User: Which surface of bacterial hemerythrin does this nanobody cover?

Target sequence: MTQTPDLDVRELAPAQRHSTIFGTWSALPPGEAFILVNDHDPKPLSYQFAAEHPGEYTWDYQENGPEVWRVKIGKTDKSA

Starting nanobody: EVKLVESGGGLVQPGGSLRLSCAASGRTDDIIIMGWYRQTPGKQRDLVAGIVISGLPLYGDSVKGRFTISRDNTKNTVYLQMNSLKPEDTAVYYCAAEELGYHGRLLPDYWGQGTQVTVSS

Co-folded model of the target and the binder:
Amino acid sequence: MTQTPDLDVRELAPAQRHSTIFGTWSALPPGEAFILVNDHDPKPLSYQFAAEHPGEYTWDYQENGPEVWRVKIGKTDKSA
Amino acid sequence: EVKLVESGGGLVQPGGSLRLSCAASGRTDDIIIMGWYRQTPGKQRDLVAGIVISGLPLYGDSVKGRFTISRDNTKNTVYLQMNSLKPEDTAVYYCAAEELGYHGRLLPDYWGQGTQVTVSS
């Protein structure tokens, strides 16, 4: 499958989720993305992206719960 | 503290394969990403491949489809299978690890000593 890959954090300890998501995003090449899979709305995380990385990320809801939340999180393509 | 030990580099002909290994020891429970960066003289270290604690692999554009990252059952050792090697892959390859914490940095927290990979006829 050539689809955007999932980062499923539902089985991670709560303390690991934030750093894992930001670490994954930070390591992404420009223009790449992953699908965050979470058990609740990750909206507070989007506020942190907006505060710390304005213009450098994308945020697109793919599934809006109530059980499973999926958000496509990407890195903008600055070299293009 | 975390220590990273690489192995598996060497000289290989174009089209050949190499497999790199990196073993982590110490306080490894806090590692959230392990992977490989490479550096040519005068340039910054570029991501080659990484594996997130969830199992998600990440690849740089130039190695997609040719390199595969994996890890063992203990999650303390990662492997980089490098196939269809090109002269452009010649570099020092560094194992790297990112630790849990409030890091807004783009750089991993721990680095290995580096292993040379040379692709030449």

Reply: It covers a mostly helical patch, including target Gln16, Ser19, Gly23, Thr24 and Ser26, and the neighbouring nonpolar residues Pro5, Leu7 and Leu12. All three CDR loops take part. From the nanobody's framework, Lys64 forms a salt bridge with target Glu32, while Asp61 puts a like charge near that same glutamate. Numbering runs sequentially along each chain, without an antibody scheme. Every structure and every effect on binding described here comes from computation rather than measurement.

User: What does E98W do in the nanobody's CDR3?

Reply: Predicted affinity stays about the same. Glu98 only grazes target Gly23, and the much larger tryptophan finds no lasting partner. Elsewhere, binder Ile32 gains contact with target Thr20, and binder Tyr102 rests against and hydrogen-bonds to target Glu52. These additions bring no net benefit, so the starting design stays.

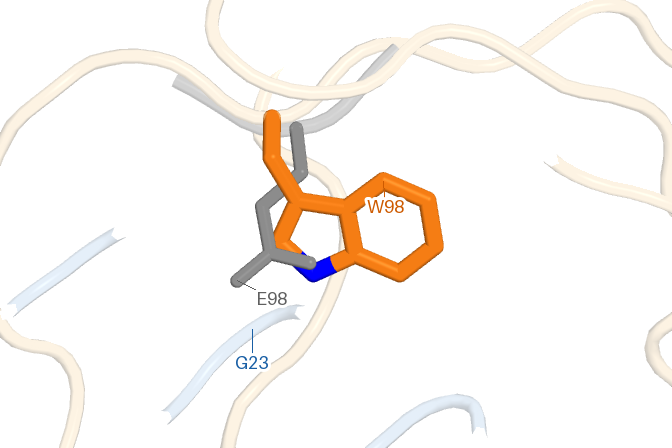
E98W near target Gly23, with the old side chain in gray, the new one in orange and the target in blue. Each close-up shows one of several predicted models, with close polar atoms joined by dashes; the description keeps to bonds found in a majority of the models.

User: And H103Y, further along that loop?

Reply: Computed binding goes down, and histidine is kept. His103 has no stable contact with the target, yet with tyrosine there the nanobody cannot be placed reliably. The contacts don't explain the loss.

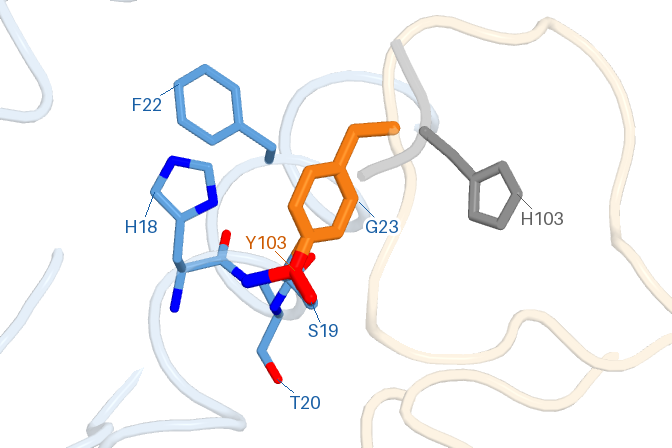
H103Y beside target His18, Ser19, Thr20, Phe22 and Gly23.

User: What about P57L in CDR2?

Reply: This substitution is expected to enhance affinity, making it the best design so far. Neither proline nor leucine at this position holds a contact with the target. The changes lie nearby: framework Leu47 now meets target Pro29, while binder Val52 leaves target Thr24. Proline restricts the backbone, so replacing it may let this region settle differently. P57L is carried forward.

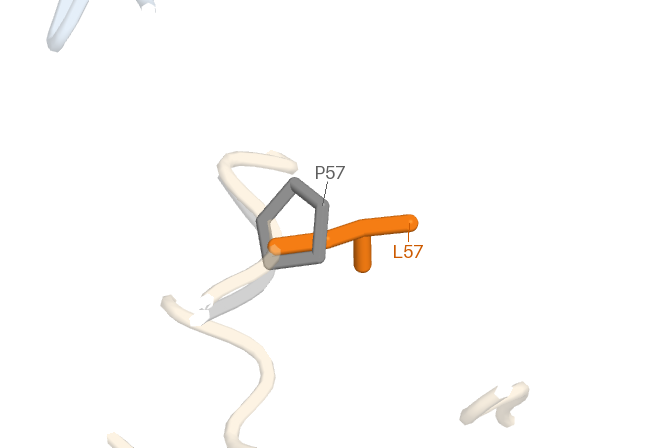
P57L, with no target residue close enough to be drawn.

User: With that in place, how does I32Y fare in CDR1?

Reply: Predicted affinity falls sharply. Ile32 sits against Ser19 on the target helix, whereas the tyrosine design has no dependable binding arrangement. A long aromatic side chain may need more room than the helix leaves, and isoleucine stays.

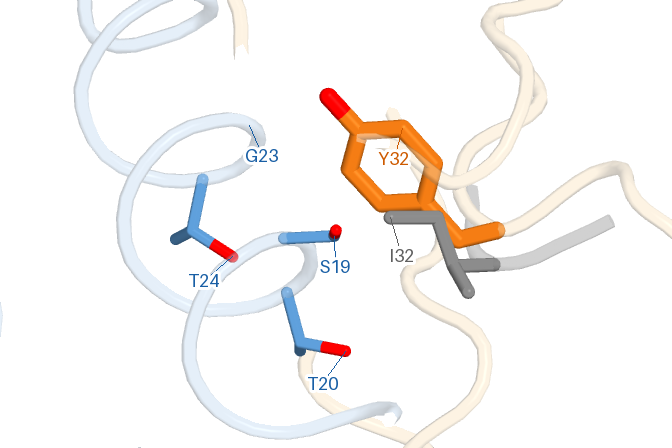
I32Y with target Ser19, Thr20, Gly23 and Thr24.

User: What happens with L56I in CDR2?

Reply: Computed binding drops a long way, so the substitution is discarded. Leu56 makes nonpolar contact with target Pro5 and Leu7, and with isoleucine no convincing complex is predicted. The two side chains are the same size, but isoleucine branches closer to the backbone, which suggests that shape matters here.

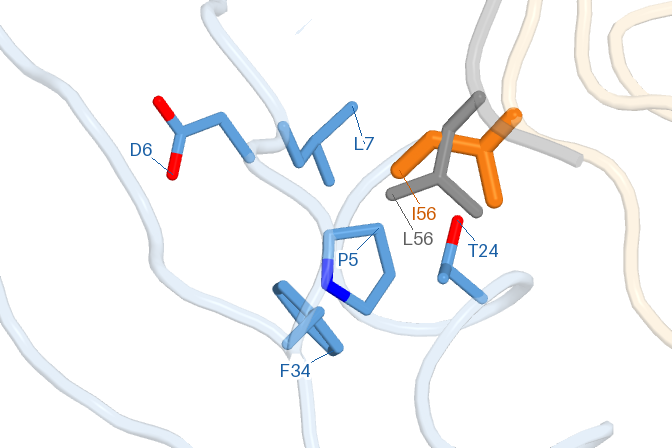
L56I among target Pro5, Asp6, Leu7, Thr24 and Phe34.

User: Back in CDR1, what does I32M give?

Reply: It is expected to reduce affinity greatly. Ile32's contact with target Ser19 again gives way to an uncertain placement of the nanobody. Methionine is nonpolar and flexible, so hydrophobicity alone seems insufficient. Like the tyrosine result, this points to a preference for the compact, branched isoleucine, which is retained.

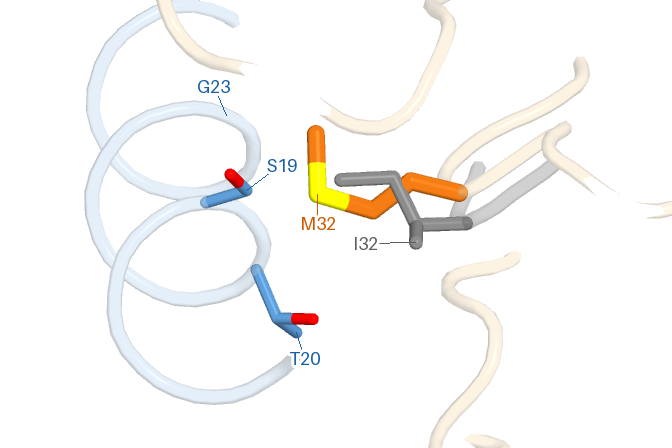
I32M next to target Ser19, Thr20 and Gly23.

User: How about I53K in CDR2?

Reply: Predicted affinity falls steeply. Ile53 lies against target Leu12 and Gln16, and the lysine design finds no well-defined position on the target. A plausible reason is the cost of drawing a charged group out of water to sit beside a leucine. Ile53 stays.

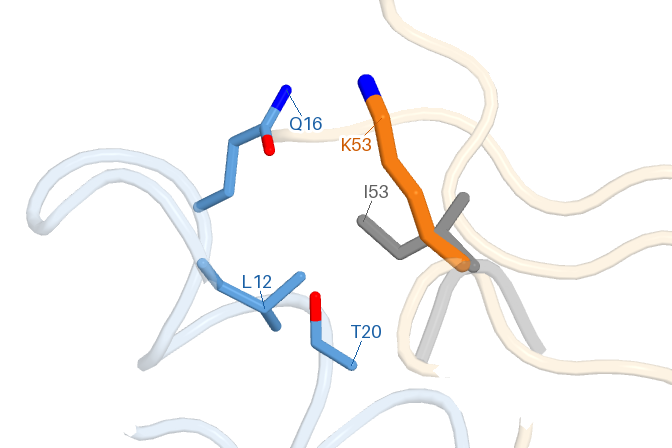
I53K facing target Leu12, Gln16 and Thr20.

User: And L58I, in the same loop?

Reply: Computed binding is essentially unchanged. Leu58 rests on target Thr24, while isoleucine only brushes Thr24, Ala27, Leu28 and Pro29. Meanwhile binder Val52 regains target Thr24, and binder Tyr102 settles against target Phe22 and Glu52. Those gains may offset the looser local fit, and leucine is kept.

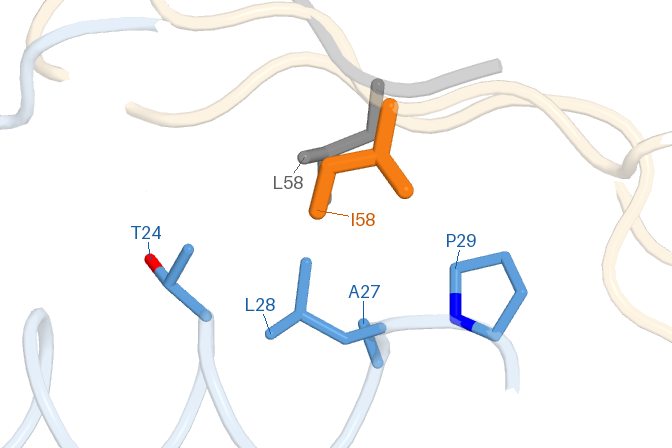
L58I alongside target Thr24, Ala27, Leu28 and Pro29.

User: What does the same exchange do in CDR3, as L100I?

Reply: Predicted affinity holds level. Both side chains lie against target Gln16 and Ser19, so this spot appears to accept either branching pattern, unlike binder position 56. The best design so far keeps Leu100.

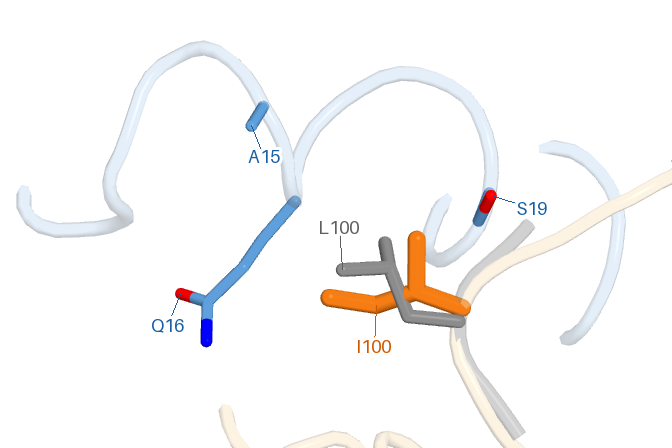
L100I with target Ala15, Gln16 and Ser19.

User: What about Y102K, also in CDR3?

Reply: No real change in affinity is expected. In the best design so far, Tyr102 only skims target Ser19 and Glu52, and lysine skims Ser19 alone. It forms no salt bridge with Glu52 despite the opposite charge. Little seems to be lost or gained, so tyrosine remains.

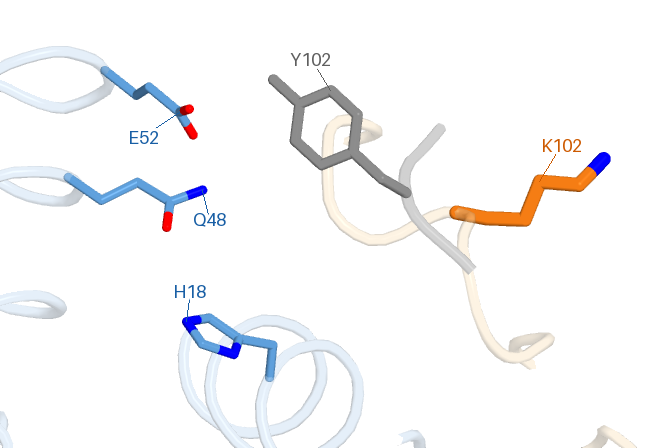
Y102K near target His18, Gln48 and Glu52.

User: How does the CDR1 pair I32Y+I33T do?

Reply: Computed binding goes far down, and neither substitution is kept. Binder Ile32 and Ile33 cover target Ser19 and Gly23 respectively, and the new design has no reliable docking. Glycine leaves a bare patch on a helix that the smaller, more polar threonine might cover poorly. However, I32Y already causes a large predicted loss by itself, so the effect of I33T is unknown.

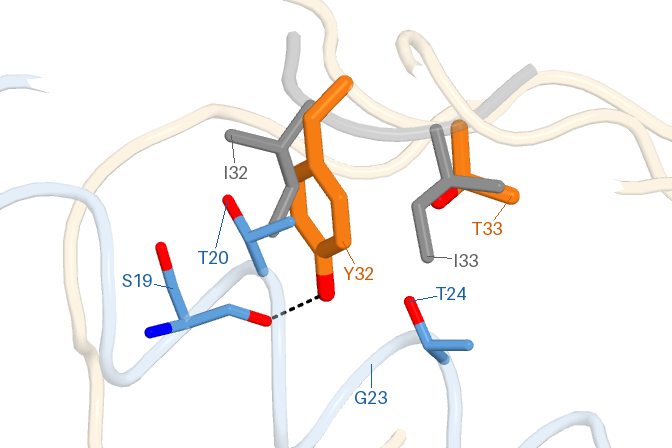
I32Y+I33T by target Ser19, Thr20, Gly23 and Thr24.

User: And I32H+G101N, spanning CDR1 and CDR3?

Reply: A large fall in affinity is predicted, and the pair is dropped. Both original residues engage target Ser19, Ile32 by packing and Gly101 through a backbone hydrogen bond. After the substitutions, the nanobody's position is uncertain. Histidine may fit badly, as other replacements for Ile32 seem to, or asparagine may crowd the glycine's close approach. This design cannot separate the two.

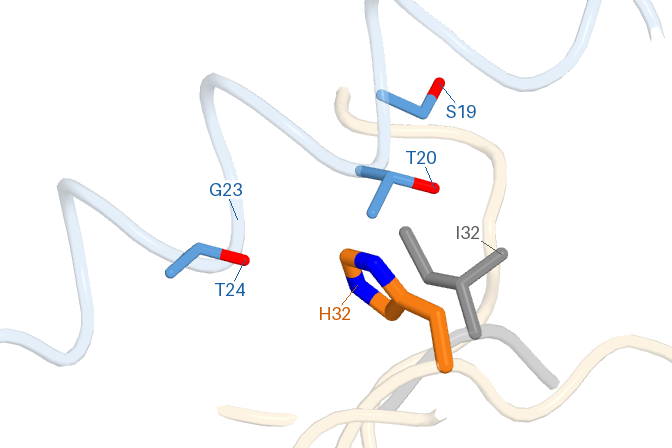
I32H with target Ser19, Thr20, Gly23 and Thr24.

User: What comes of I53R+L106Y, in CDR2 and CDR3?

Reply: Together they are expected to reduce affinity severely. Beforehand, Ile53 contacts target Leu12 and Gln16, and Leu106 has a backbone hydrogen bond with target Ser26. Afterwards there is no trustworthy complex to inspect. Arginine could share lysine's apparent difficulty at position 53, though the tyrosine may also contribute. Both are set aside.

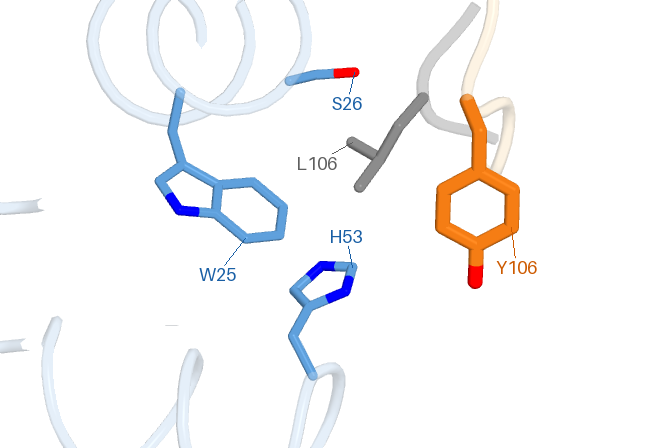
L106Y, laid onto the earlier design's pose, near target Trp25, Ser26 and His53.

User: What about S54T+E98W, in those same two loops?

Reply: Predicted affinity rises, and this becomes the best design so far. Ser54 only grazes target Leu7, Asp8 and Leu12, whereas threonine, with its extra methyl group, nestles against both leucines. Position 98 goes from brushing target Gly23 to laying a tryptophan against Ala27, whose small side chain leaves room for a broad ring. Binder Leu58 also gains Ala27, while binder Ile53 loses target Gln16.

E98W alone is neutral in the starting design, but that design lacks P57L, so neither substitution can take sole credit. Both are carried forward.

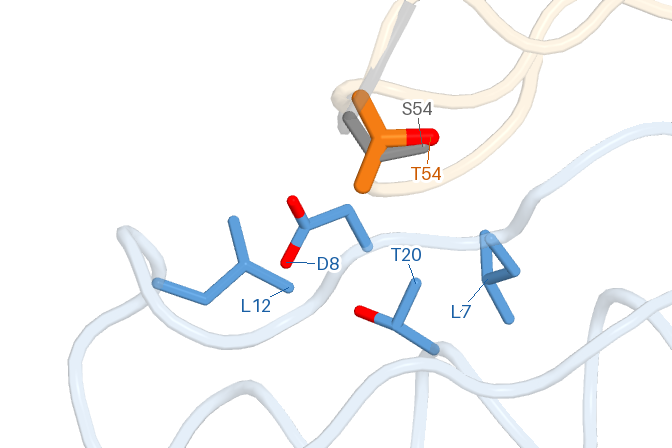
S54T among target Leu7, Asp8, Leu12 and Thr20.

User: How does D29S+G104L compare with that?

Reply: Computed binding hardly moves. Neither Asp29 in CDR1 nor Gly104 in CDR3 has a persistent target contact. The serine makes none either, and the leucine just reaches target His53. Both positions seem peripheral, and the pair is not adopted.

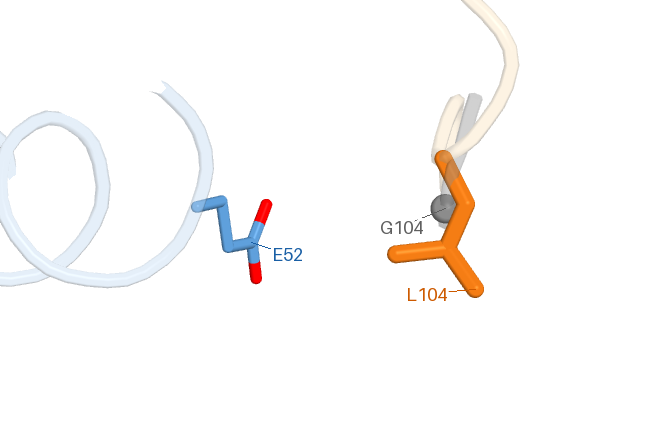
G104L near target Glu52.

User: What does L106Q do in CDR3?

Reply: Computed binding goes up. In the design it is made from, Leu106 lies against target Trp25 and has a backbone hydrogen bond with Ser26. Glutamine packs against both and hydrogen-bonds to target Glu56 and Lys75. Its amide can both donate and accept hydrogen bonds, which probably suits this pair of opposite charges. The backbone bond to target Ser26 now involves binder His103, and binder Tyr102 gains contact with target Glu52. L106Q joins the best design so far.

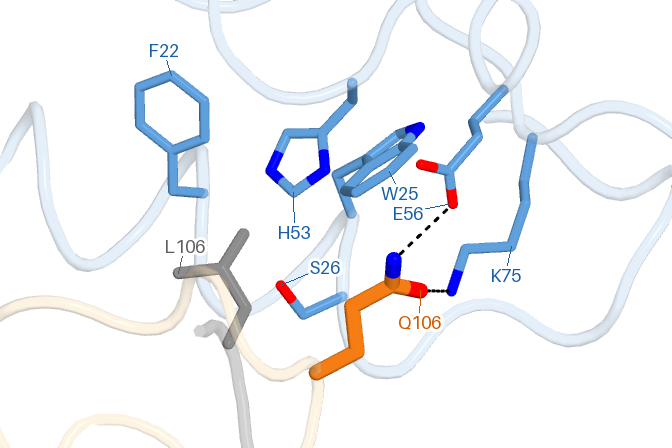
L106Q with target Phe22, Trp25, Ser26, His53, Glu56 and Lys75.

User: And L56I on this background?

Reply: Predicted affinity falls heavily again, so leucine stays. This time isoleucine is modelled against target Pro5 and Leu7, the same partners that leucine has, and the contacts alone don't account for the loss. A similar result on two backgrounds supports the inference that branching next to the backbone fits poorly here.

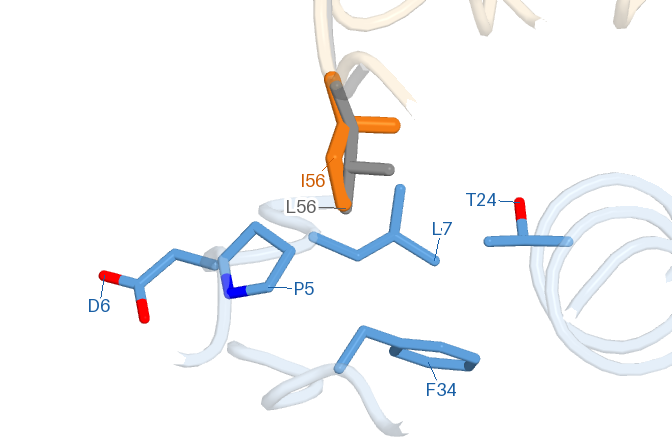
L56I beside target Pro5, Asp6, Leu7, Thr24 and Phe34.

User: Which design is best overall?

Reply: The one carrying S54T+P57L+E98W+L106Q. Its predicted affinity is far above that of the starting nanobody, although confidence in the modelled interface is only moderate.

Its sequence: EVKLVESGGGLVQPGGSLRLSCAASGRTDDIIIMGWYRQTPGKQRDLVAGIVITGLLLYGDSVKGRFTISRDNTKNTVYLQMNSLKPEDTAVYYCAAWELGYHGRQLPDYWGQGTQVTVSS

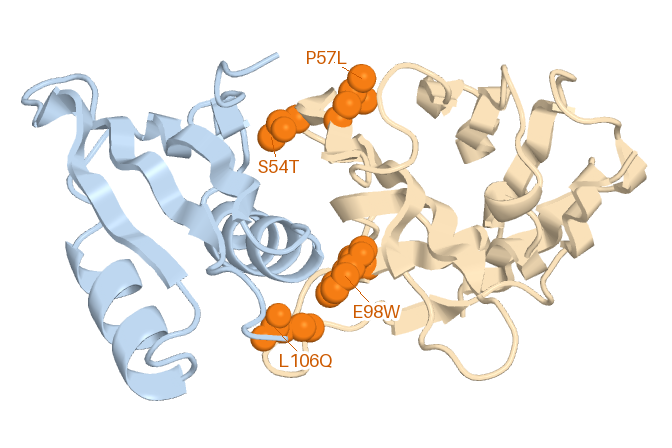
The whole final complex, with the target in pale blue, the nanobody in pale orange and the side chains changed by S54T+P57L+E98W+L106Q as orange spheres.

User: So what does this target want from a binder?

Reply: The predictions favor closely fitted nonpolar side chains along the target helix: binder Ile32 on Ser19, Ile33 on Gly23, and leucine or isoleucine at position 100 on Gln16 and Ser19. Binder Gly101 adds a backbone hydrogen bond to Ser19. Over target Pro5, Leu7 and Leu12, they favor binder Ile53 and Leu56. Thr54 joins that patch, though its benefit is seen only together with Trp98, which covers target Ser26 and Ala27.

Where the target is charged, polar partners fit. Binder Gln106 bonds to Glu56 and Lys75, and binder Lys64 keeps its salt bridge with Glu32. Leucine is also preferred to proline at binder position 57, apparently through an indirect effect.

The predictions argue against tyrosine or methionine at binder position 32, a positive charge at 53, isoleucine at 56 and tyrosine at 103. Shape needs judging site by site, since the same leucine-to-isoleucine substitution leaves computed binding steady at 58 and 100 but lowers it greatly at 56.